# Substitutions in a nanobody against ArdA

The target is the antirestriction protein ArdA from Listeria booriae.

Target sequence: MEQMQVYIVNLGKYNEGISQGAWFNLPVAYEVVAEKIGLNKQYEEYAIHDYEAPFKISEFNNLDFLNRIANQIEEKQGNPAIDYLDKFVEDGWYENFEDALDGIGAVHICENCSTMQDVAIEFVESQSYYSDMPSIISFNINYEAVAKQLADEGYYYVTGDGIVFQRFEG

Starting nanobody: EVQLVESGGGLVQPGGSLRLSCVGSGRTSRIAHMGWYRQAPGQEPEFLARIFRTGIIQYADSVKGRFTISRDLAKSTVYLQMDYLKPEDTAVYYCNAVLGWSLETAWGQGTQVTVSS

Computed backbone of the complex, before any changes:
Amino acid sequence: MEQMQVYIVNLGKYNEGISQGAWFNLPVAYEVVAEKIGLNKQYEEYAIHDYEAPFKISEFNNLDFLNRIANQIEEKQGNPAIDYLDKFVEDGWYENFEDALDGIGAVHICENCSTMQDVAIEFVESQSYYSDMPSIISFNINYEAVAKQLADEGYYYVTGDGIVFQRFEG
Amino acid sequence: EVQLVESGGGLVQPGGSLRLSCVGSGRTSRIAHMGWYRQAPGQEPEFLARIFRTGIIQYADSVKGRFTISRDLAKSTVYLQMDYLKPEDTAVYYCNAVLGWSLETAWGQGTQVTVSS
């Protein structure tokens, strides 16, 4: 299972010119961090100086917040969109990663599609009236225009690796 | 970093079957999905099948009903069962894995499948 990782330093010692820090996989208990990097009543403060995560982590992010996000990621592993949430944020489908996590339940994979043209074809051919269309109409459907209109509605996301996600209005 | 090794290719008569295997190693927990592609000489690579971490499976129309993708999570292994093989199935078969969040792709070296009498 992919985990977020953070490099946490003892901030008080860092400000005194002493390097004391370590990498941790999230989620991680405060007590484990404190023991590893020497947090105590004299040196209570920590900072995040490096990370590996699907969103930007602030130097002063709260460990409880990061652990909550890590737990939410684990809870939502059952949706294939989980591995694409950072791309949804980058391209503006969600404002931030936590919003994407909150909204993931409305996101579904379009199993037979790799492009918006595929979506348009499936859309038209799934209509109950399609088999009854006169051939002069069915042979002249502008699938490119259908695809453009569907894409403009903003409920589809096409990944660079050929996956199509649909976000249902919630 | 993920490394993939394919096996199971070979020569088979039309109508026969083969099972390909793809063993992943390294940081396999980062894999979002694994899949199979093939490429015949002078052709563009063709998507065949993929299986997501969640167990969702996608097939290309050209192989649906004849090919079956499956996995063994404990062994980090993905399989492609290929039944009722035809001469047009002759190609080098590649396994791939797409890593979550980075979307970097790892490829195996390929395994030759030849369908010929």
């Amino acid at each position: 299972m992919e985990q977020m990782q953070v490099y946490i330093v003892n901030l008080g010692k860092y400000n005194e010119g002493i390097s004391q820090g370590a990498w941790f996989n999230l989620p991680v208990a405060y007590e484990v961090v404190a023991e590893k990097i020497g947090l105590n009543k004299q040196y209570e403060e920590y900072a995040i100086h490096d990370y590996e995560a699907p969103f930007k982590i602030s130097e002063f992010n709260n460990l409880d917040f990061l652990n909550r996000i890590a737990n939410q990621i684990e809870e939502k592993q059952g949706n294939p969109a989980i591995d694409y949430l950072d791309k949804f944020v980058e391209d503006g489908w969600y404002e931030n990663f936590e919003d994407a996590l909150d909204g993931i339940g409305a996101v579904h994979i379009c199993e037979n599609c790799s492009t918006m043209q595929d979506v348009a074809i499936e859309f038209v051919e799934s209509q109950s009236y399609y088999s009854d269309m006169p051939s002069i109409i069915s042979f002249n459907i502008n699938y490119e225009a259908v695809a453009k209109q569907l894409a403009d509605e903003g409920y589809y996301y096409v990944t660079g690796d050929g996956i199509v996600f649909q976000r249902f209005e919630g | 970093e993920v490394q993939l090794v394919e096996s199971g290719g070979g020569l088979v008569q039309p109508g026969g079957s083969l099972r390909l295997s793809c063993v992943g190693s390294g940081r396999t927990s980062r894999i979002a999905h694994m899949g199979w592609y093939r490429q015949a000489p002078g052709q563009e690579p063709e998507f065949l099948a993929r299986i997501f971490r969640t167990g969702i499976i996608q097939y290309a129309d050209s192989v649906k009903g004849r090919f079956t993708i499956s996995r063994d999570l404990a062994k980090s292994t993905v399989y492609l069962q290929m039944d009722y093989l035809k001469p047009e199935d002759t190609a080098v078969y590649y396994c791939n894995a797409v890593l979550g969040w980075s979307l970097e792709t790892a490829w195996g070296q390929g395994t030759q499948v030849t369908v010929s009498s």

All structures and binding changes here come from computational modelling, and none is measured.

## p.His33Asn

With p.His33Asn in CDR1 (numbered sequentially along the chain), predicted binding is weaker than for the starting design. His33 hydrogen-bonds to ArdA's Tyr84 and Asp161, whereas asparagine keeps only the Tyr84 bond, probably because it is too short to bridge both. The binder's Trp101 also shifts, losing contact with target Ile73, Asp86 and the Ile82 backbone, and new contacts near ArdA's N-terminus apparently do not compensate. The starting sequence remains the working design.

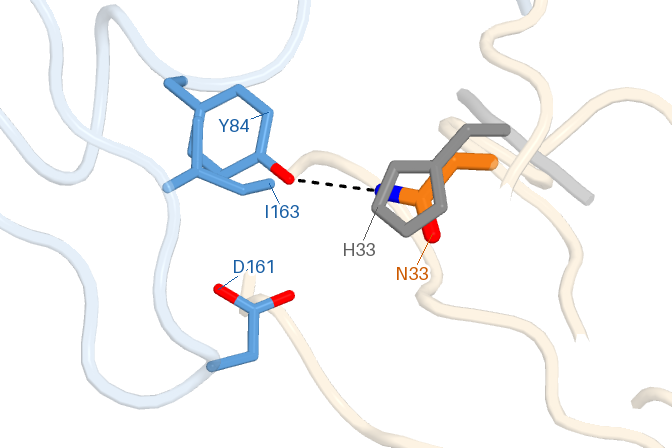
Close-up of p.His33Asn, with the old side chain gray, the new one orange, and target Tyr84, Asp161 and Ile163 blue. Throughout, dashed lines are the polar contacts of just the one model drawn; the text goes by what most predictions agree on, which may be fewer bonds.

## p.Arg50Met

The CDR2 substitution p.Arg50Met scores far below the working design. Arg50 lies against target Ile163, a contact that might seem to suit methionine, yet the variant cannot be docked reliably. Arginine's charged tip may matter near ArdA's acidic Asp161.

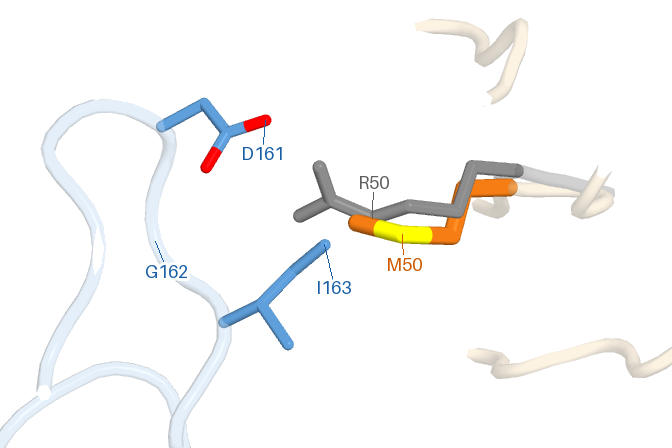
The p.Arg50Met site beside target Asp161, Gly162 and Ile163.

## p.Ala32Tyr

Predicted affinity decreases sharply with p.Ala32Tyr in CDR1. The alanine methyl group rests against target Asp83, and with tyrosine the model finds no convincing binding mode. A phenol ring probably needs more room than this spot offers.

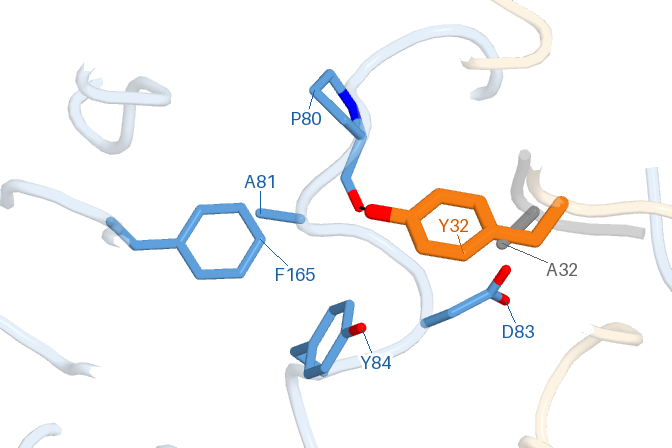
View of p.Ala32Tyr with target Pro80, Ala81, Asp83, Tyr84 and Phe165.

## p.Ser29Tyr

The p.Ser29Tyr variant, also in CDR1, comes out behind in the prediction. Ser29 only grazes ArdA's Met1 and Glu2. Tyr29 makes a main-chain hydrogen bond with the Met1 backbone, an interaction that needs no aromatic ring. Elsewhere, binder Ile56 gains contact with target Glu111, while binder Trp101 loses target Asp86. These mixed changes do not clearly explain the decline.

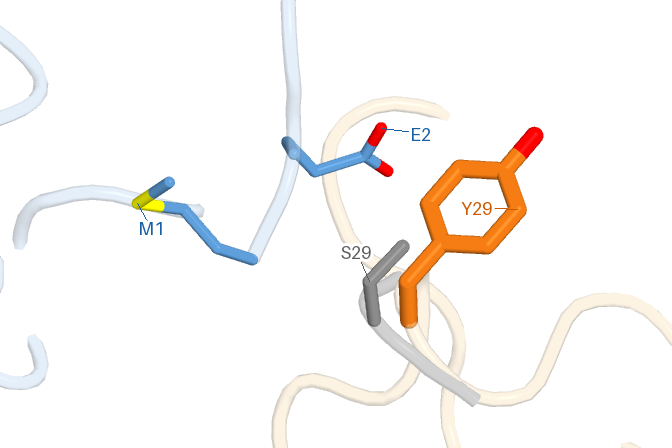
The p.Ser29Tyr site with target Met1 and Glu2.

## p.Ala32Phe

Introducing p.Ala32Phe is expected to hurt binding badly. Alanine's contact with target Asp83 gives way to an uncertain complex. Phenylalanine lacks tyrosine's hydroxyl and fares similarly, so ring bulk is the likely shared problem.

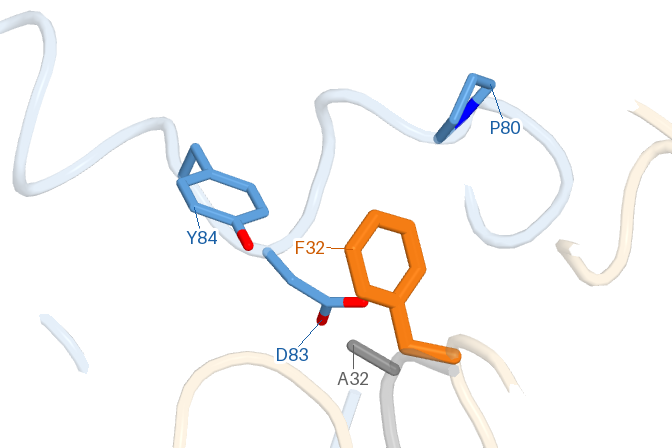
Target Pro80, Asp83 and Tyr84 around p.Ala32Phe.

## p.Gln58Asn and p.Trp101Asn

Combining p.Gln58Asn in CDR2 with p.Trp101Asn in CDR3 makes predicted binding much weaker. In the working design, Gln58 hydrogen-bonds to the backbone of target Glu111. Trp101 nestles among ArdA's Glu2, Met4, Pro54, Ile73, Asp83 and Asp86, and hydrogen-bonds to the Ile82 and Asp83 backbones. The variant has no dependable placement. Losing the broad indole surface is a plausible cause, but the two substitutions cannot be separated.

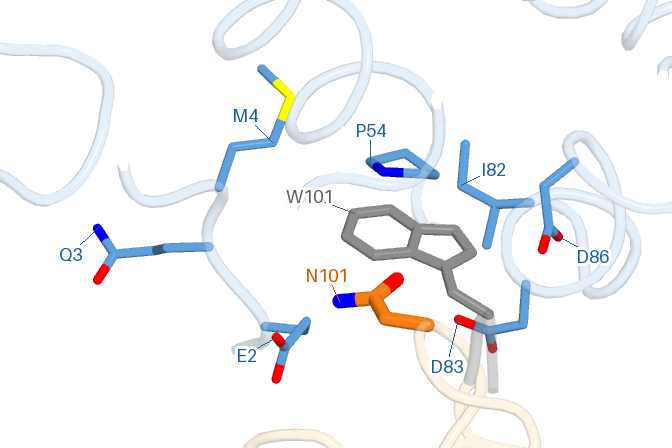
The variant laid onto the working design's pose, showing p.Trp101Asn near target Glu2, Met4, Pro54, Ile82, Asp83 and Asp86.

## p.Trp101Tyr and p.Leu103Thr

The CDR3 pair p.Trp101Tyr and p.Leu103Thr falls far behind in the prediction. It alters both the tryptophan and a leucine that leans on target Tyr84 and Lys87, and no trustworthy interface emerges. Tyrosine may fill the indole's site poorly, although threonine could also contribute.

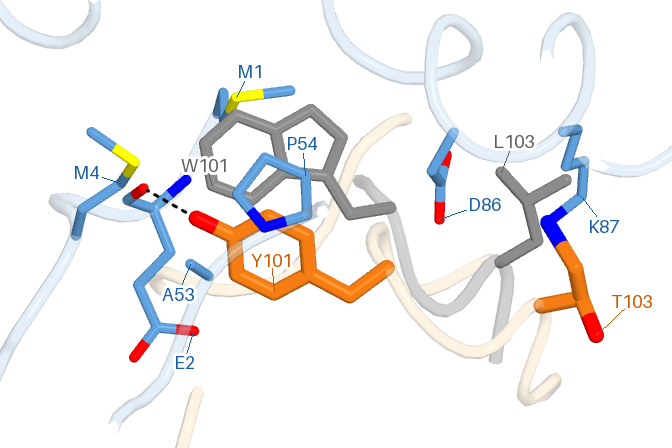
Close-up of p.Trp101Tyr and p.Leu103Thr with target residues including Met4, Pro54, Asp86 and Lys87.

## p.Ser29Leu

With p.Ser29Leu, predicted affinity decreases greatly. Serine's light touch on target Met1 and Glu2 looks dispensable, but leucine leaves the nanobody's position unresolved. A small polar residue may better suit this loop and the charged surface nearby.

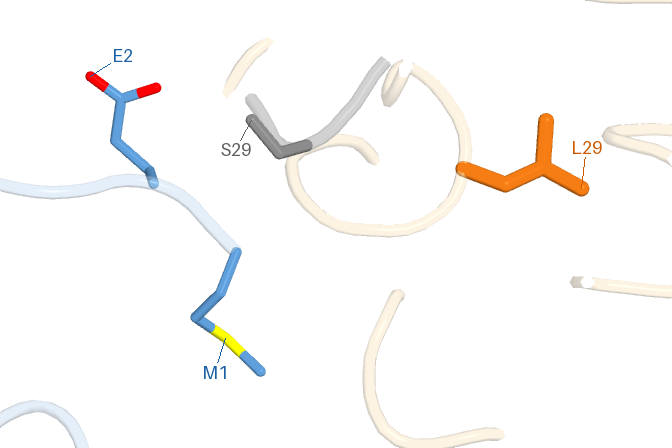
The p.Ser29Leu variant superposed on the working design's pose, beside target Met1 and Glu2.

## p.Ser29Ile

The p.Ser29Ile variant scores far below the working design. Its modelled complex is too uncertain to show what replaces serine's faint contact with target Met1 and Glu2. Size alone cannot explain this position, since the larger tyrosine does less harm than either aliphatic residue.

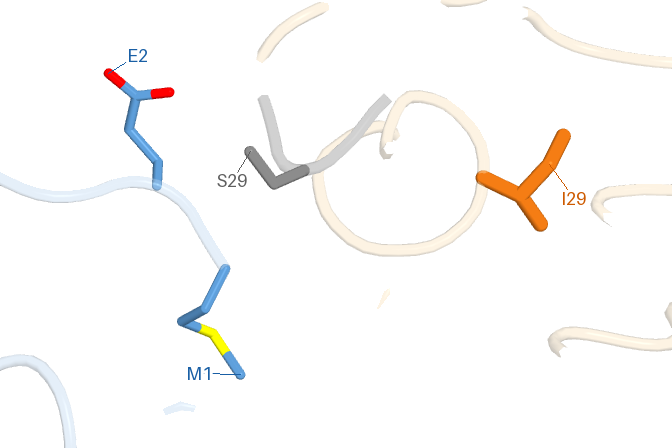
The p.Ser29Ile variant overlaid on the working design's pose, with target Met1 and Glu2.

## p.Arg30Gln and p.Leu103Phe

Together, p.Arg30Gln in CDR1 and p.Leu103Phe in CDR3 are expected to hurt severely. Glutamine lacks the charge behind Arg30's salt bridges to target Glu2 and Glu52, while phenylalanine adds bulk beside target Tyr84 and Lys87. Either could be why the model fails to settle on an interface.

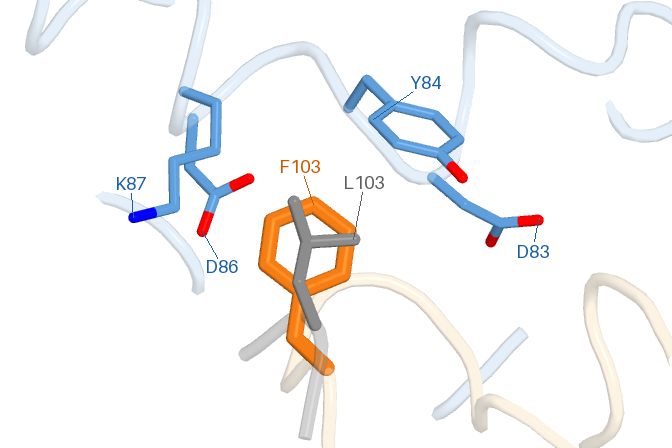
View of p.Leu103Phe with target Asp83, Tyr84, Asp86 and Lys87.

## p.Leu103Ala

Predicted affinity increases with p.Leu103Ala. Leucine's packing against target Tyr84 and Lys87 shrinks to a glancing contact with Lys87, and binder Ile56 picks up target Glu111. Trimming the side chain may let the nanobody seat more comfortably, though the contacts alone do not establish that. This variant becomes the working design.

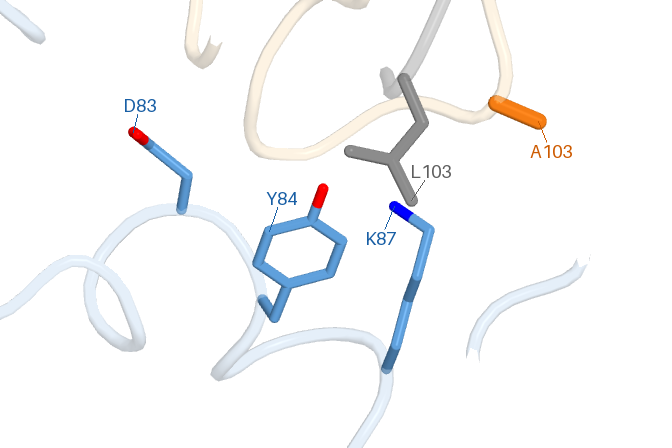
The p.Leu103Ala site beside target Asp83, Tyr84 and Lys87.

## p.Gly100Tyr

Adding p.Gly100Tyr in CDR3 gives far weaker predicted binding than the new working design. Gly100 just brushes target Asp83, and the tyrosine variant has no well-defined docking. The ring may crowd the target, or the loop may need glycine's backbone freedom to position Trp101.

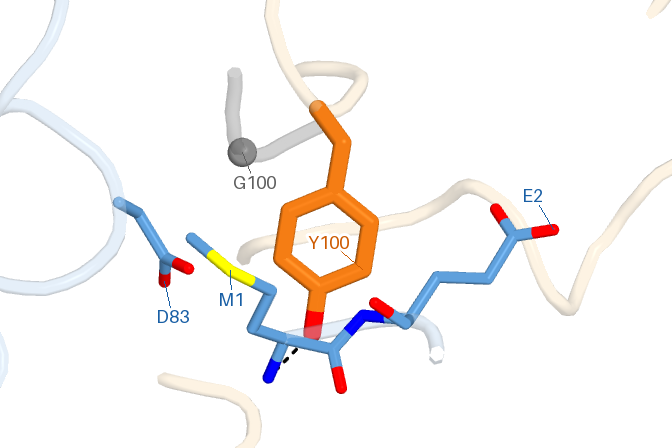
Target Met1, Glu2 and Asp83 around p.Gly100Tyr.

## p.Leu99Trp

The CDR3 substitution p.Leu99Trp comes out ahead in the prediction. Leucine has no consistent contact with ArdA, and tryptophan only skims its Lys87. The larger change is in CDR1: binder Arg30 gains a hydrogen bond to target Gln77 and a salt bridge to Asp83, while binder Arg27 and Arg30 both lose their salt bridges to target Glu52. The benefit may therefore be indirect, through loop arrangement. Trp99 joins Ala103 in the working design.

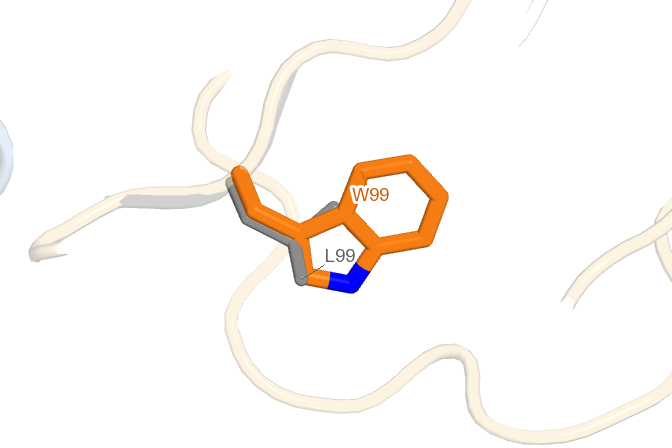
Close-up of p.Leu99Trp, with no target residue near enough to draw.

## p.Thr54Ala and p.Ile56Leu

Predicted binding is stronger with p.Thr54Ala and p.Ile56Leu together in CDR2. Thr54 touches target Gly78 and Pro80 in the working design, and alanine retains only Gly78. Leu56 keeps isoleucine's contact with Pro80 and also reaches target Ile109. Better hydrophobic fit may outweigh the loss of binder Arg30's hydrogen bond to target Gln77 and binder Arg50's salt bridge to target Asp161. Neither substitution can be credited alone, and both are carried forward.

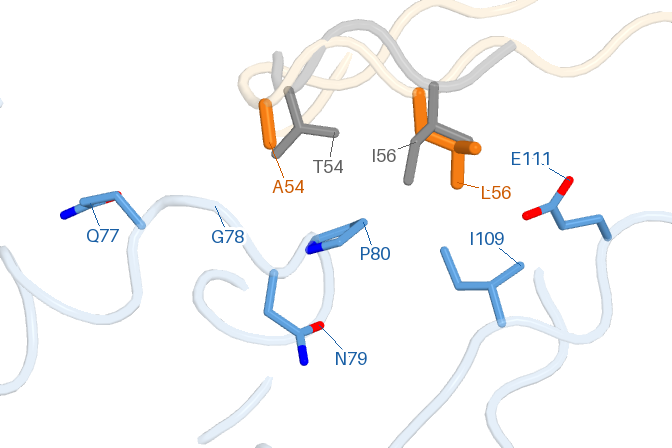
View of p.Thr54Ala and p.Ile56Leu with target Gln77 to Pro80, Ile109 and Glu111.

## p.Phe52Asn

The p.Phe52Asn variant in CDR2 scores far below the working design. Phe52 covers ArdA's Pro80, Ile109 and Ile163, and with asparagine no credible complex is predicted. A small polar amide is presumably a poor cover for this nonpolar patch.

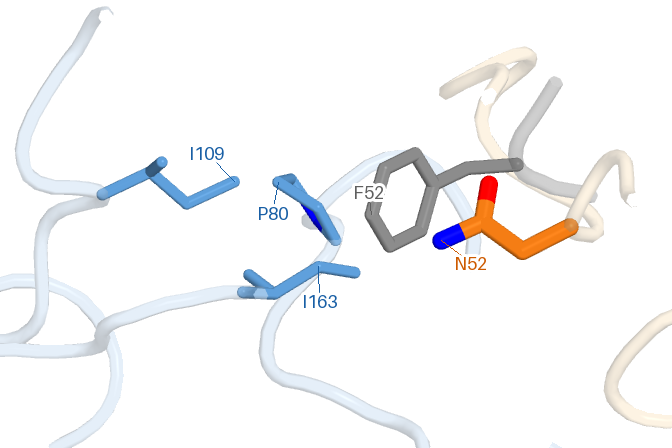
The p.Phe52Asn site with target Pro80, Ile109 and Ile163.

## p.Ala54Ile and p.Gly100His

Pairing p.Ala54Ile with p.Gly100His decreases predicted affinity steeply. Ala54 sits against target Gly78, Gly100 lies at the edge of target Asp83, and enlarging both leaves the binding mode uncertain. The result fits a need for glycine at binder position 100, but isoleucine may share the blame.

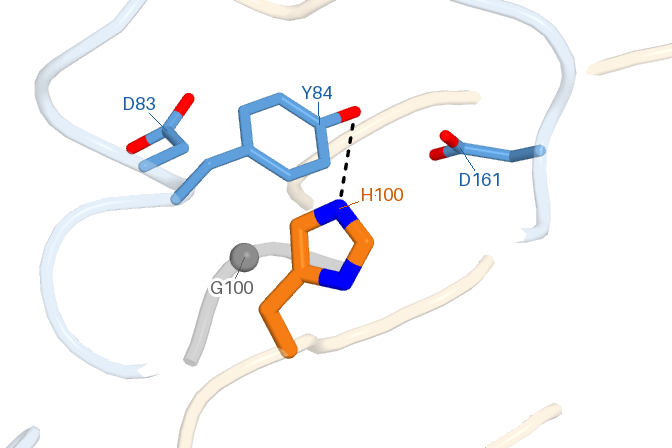
Close-up of p.Gly100His with target Asp83, Tyr84 and Asp161.

## The final design and what ArdA wants from a binder

The best design carries p.Thr54Ala, p.Ile56Leu, p.Leu99Trp and p.Leu103Ala. Its interface is modelled confidently, and its predicted binding is far stronger than that of the start.

Final nanobody: EVQLVESGGGLVQPGGSLRLSCVGSGRTSRIAHMGWYRQAPGQEPEFLARIFRAGLIQYADSVKGRFTISRDLAKSTVYLQMDYLKPEDTAVYYCNAVWGWSAETAWGQGTQVTVSS

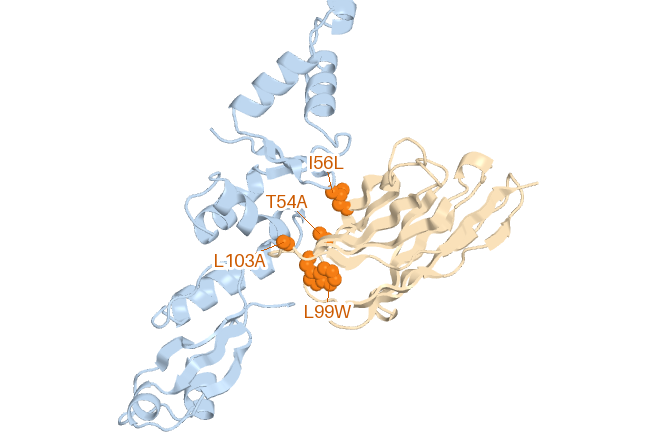
The whole final complex, with ArdA pale blue, the nanobody pale orange, and side chains that differ from the start as orange spheres.

The predictions favor two aromatic anchors on the binder. Trp101 sits among target Pro54, Ile73, Asp83, Asp86 and Phe97, held by hydrogen bonds to the target backbone, although it is only ever replaced alongside another residue. Phe52 covers target Pro80, Ile109 and Ile163, with Leu56 extending the nonpolar contact.

Around these, the models favor polar side chains with enough reach. Binder His33 bridges target Tyr84 and Asp161, Arg50 bonds to the Asp161 backbone, and Gln58 to the Glu111 backbone. Binder Arg30 and Arg53 supply positive charge for target Asp83.

Small residues are preferred at binder positions 29, 32, 100 and 103, and alanine at 54 does well together with Leu56. Tryptophan at 99 is expected to help despite little direct contact. The predictions argue against rings at 32 or 100, large hydrophobic replacements for Ser29, methionine at 50, and asparagine in place of His33 or Phe52.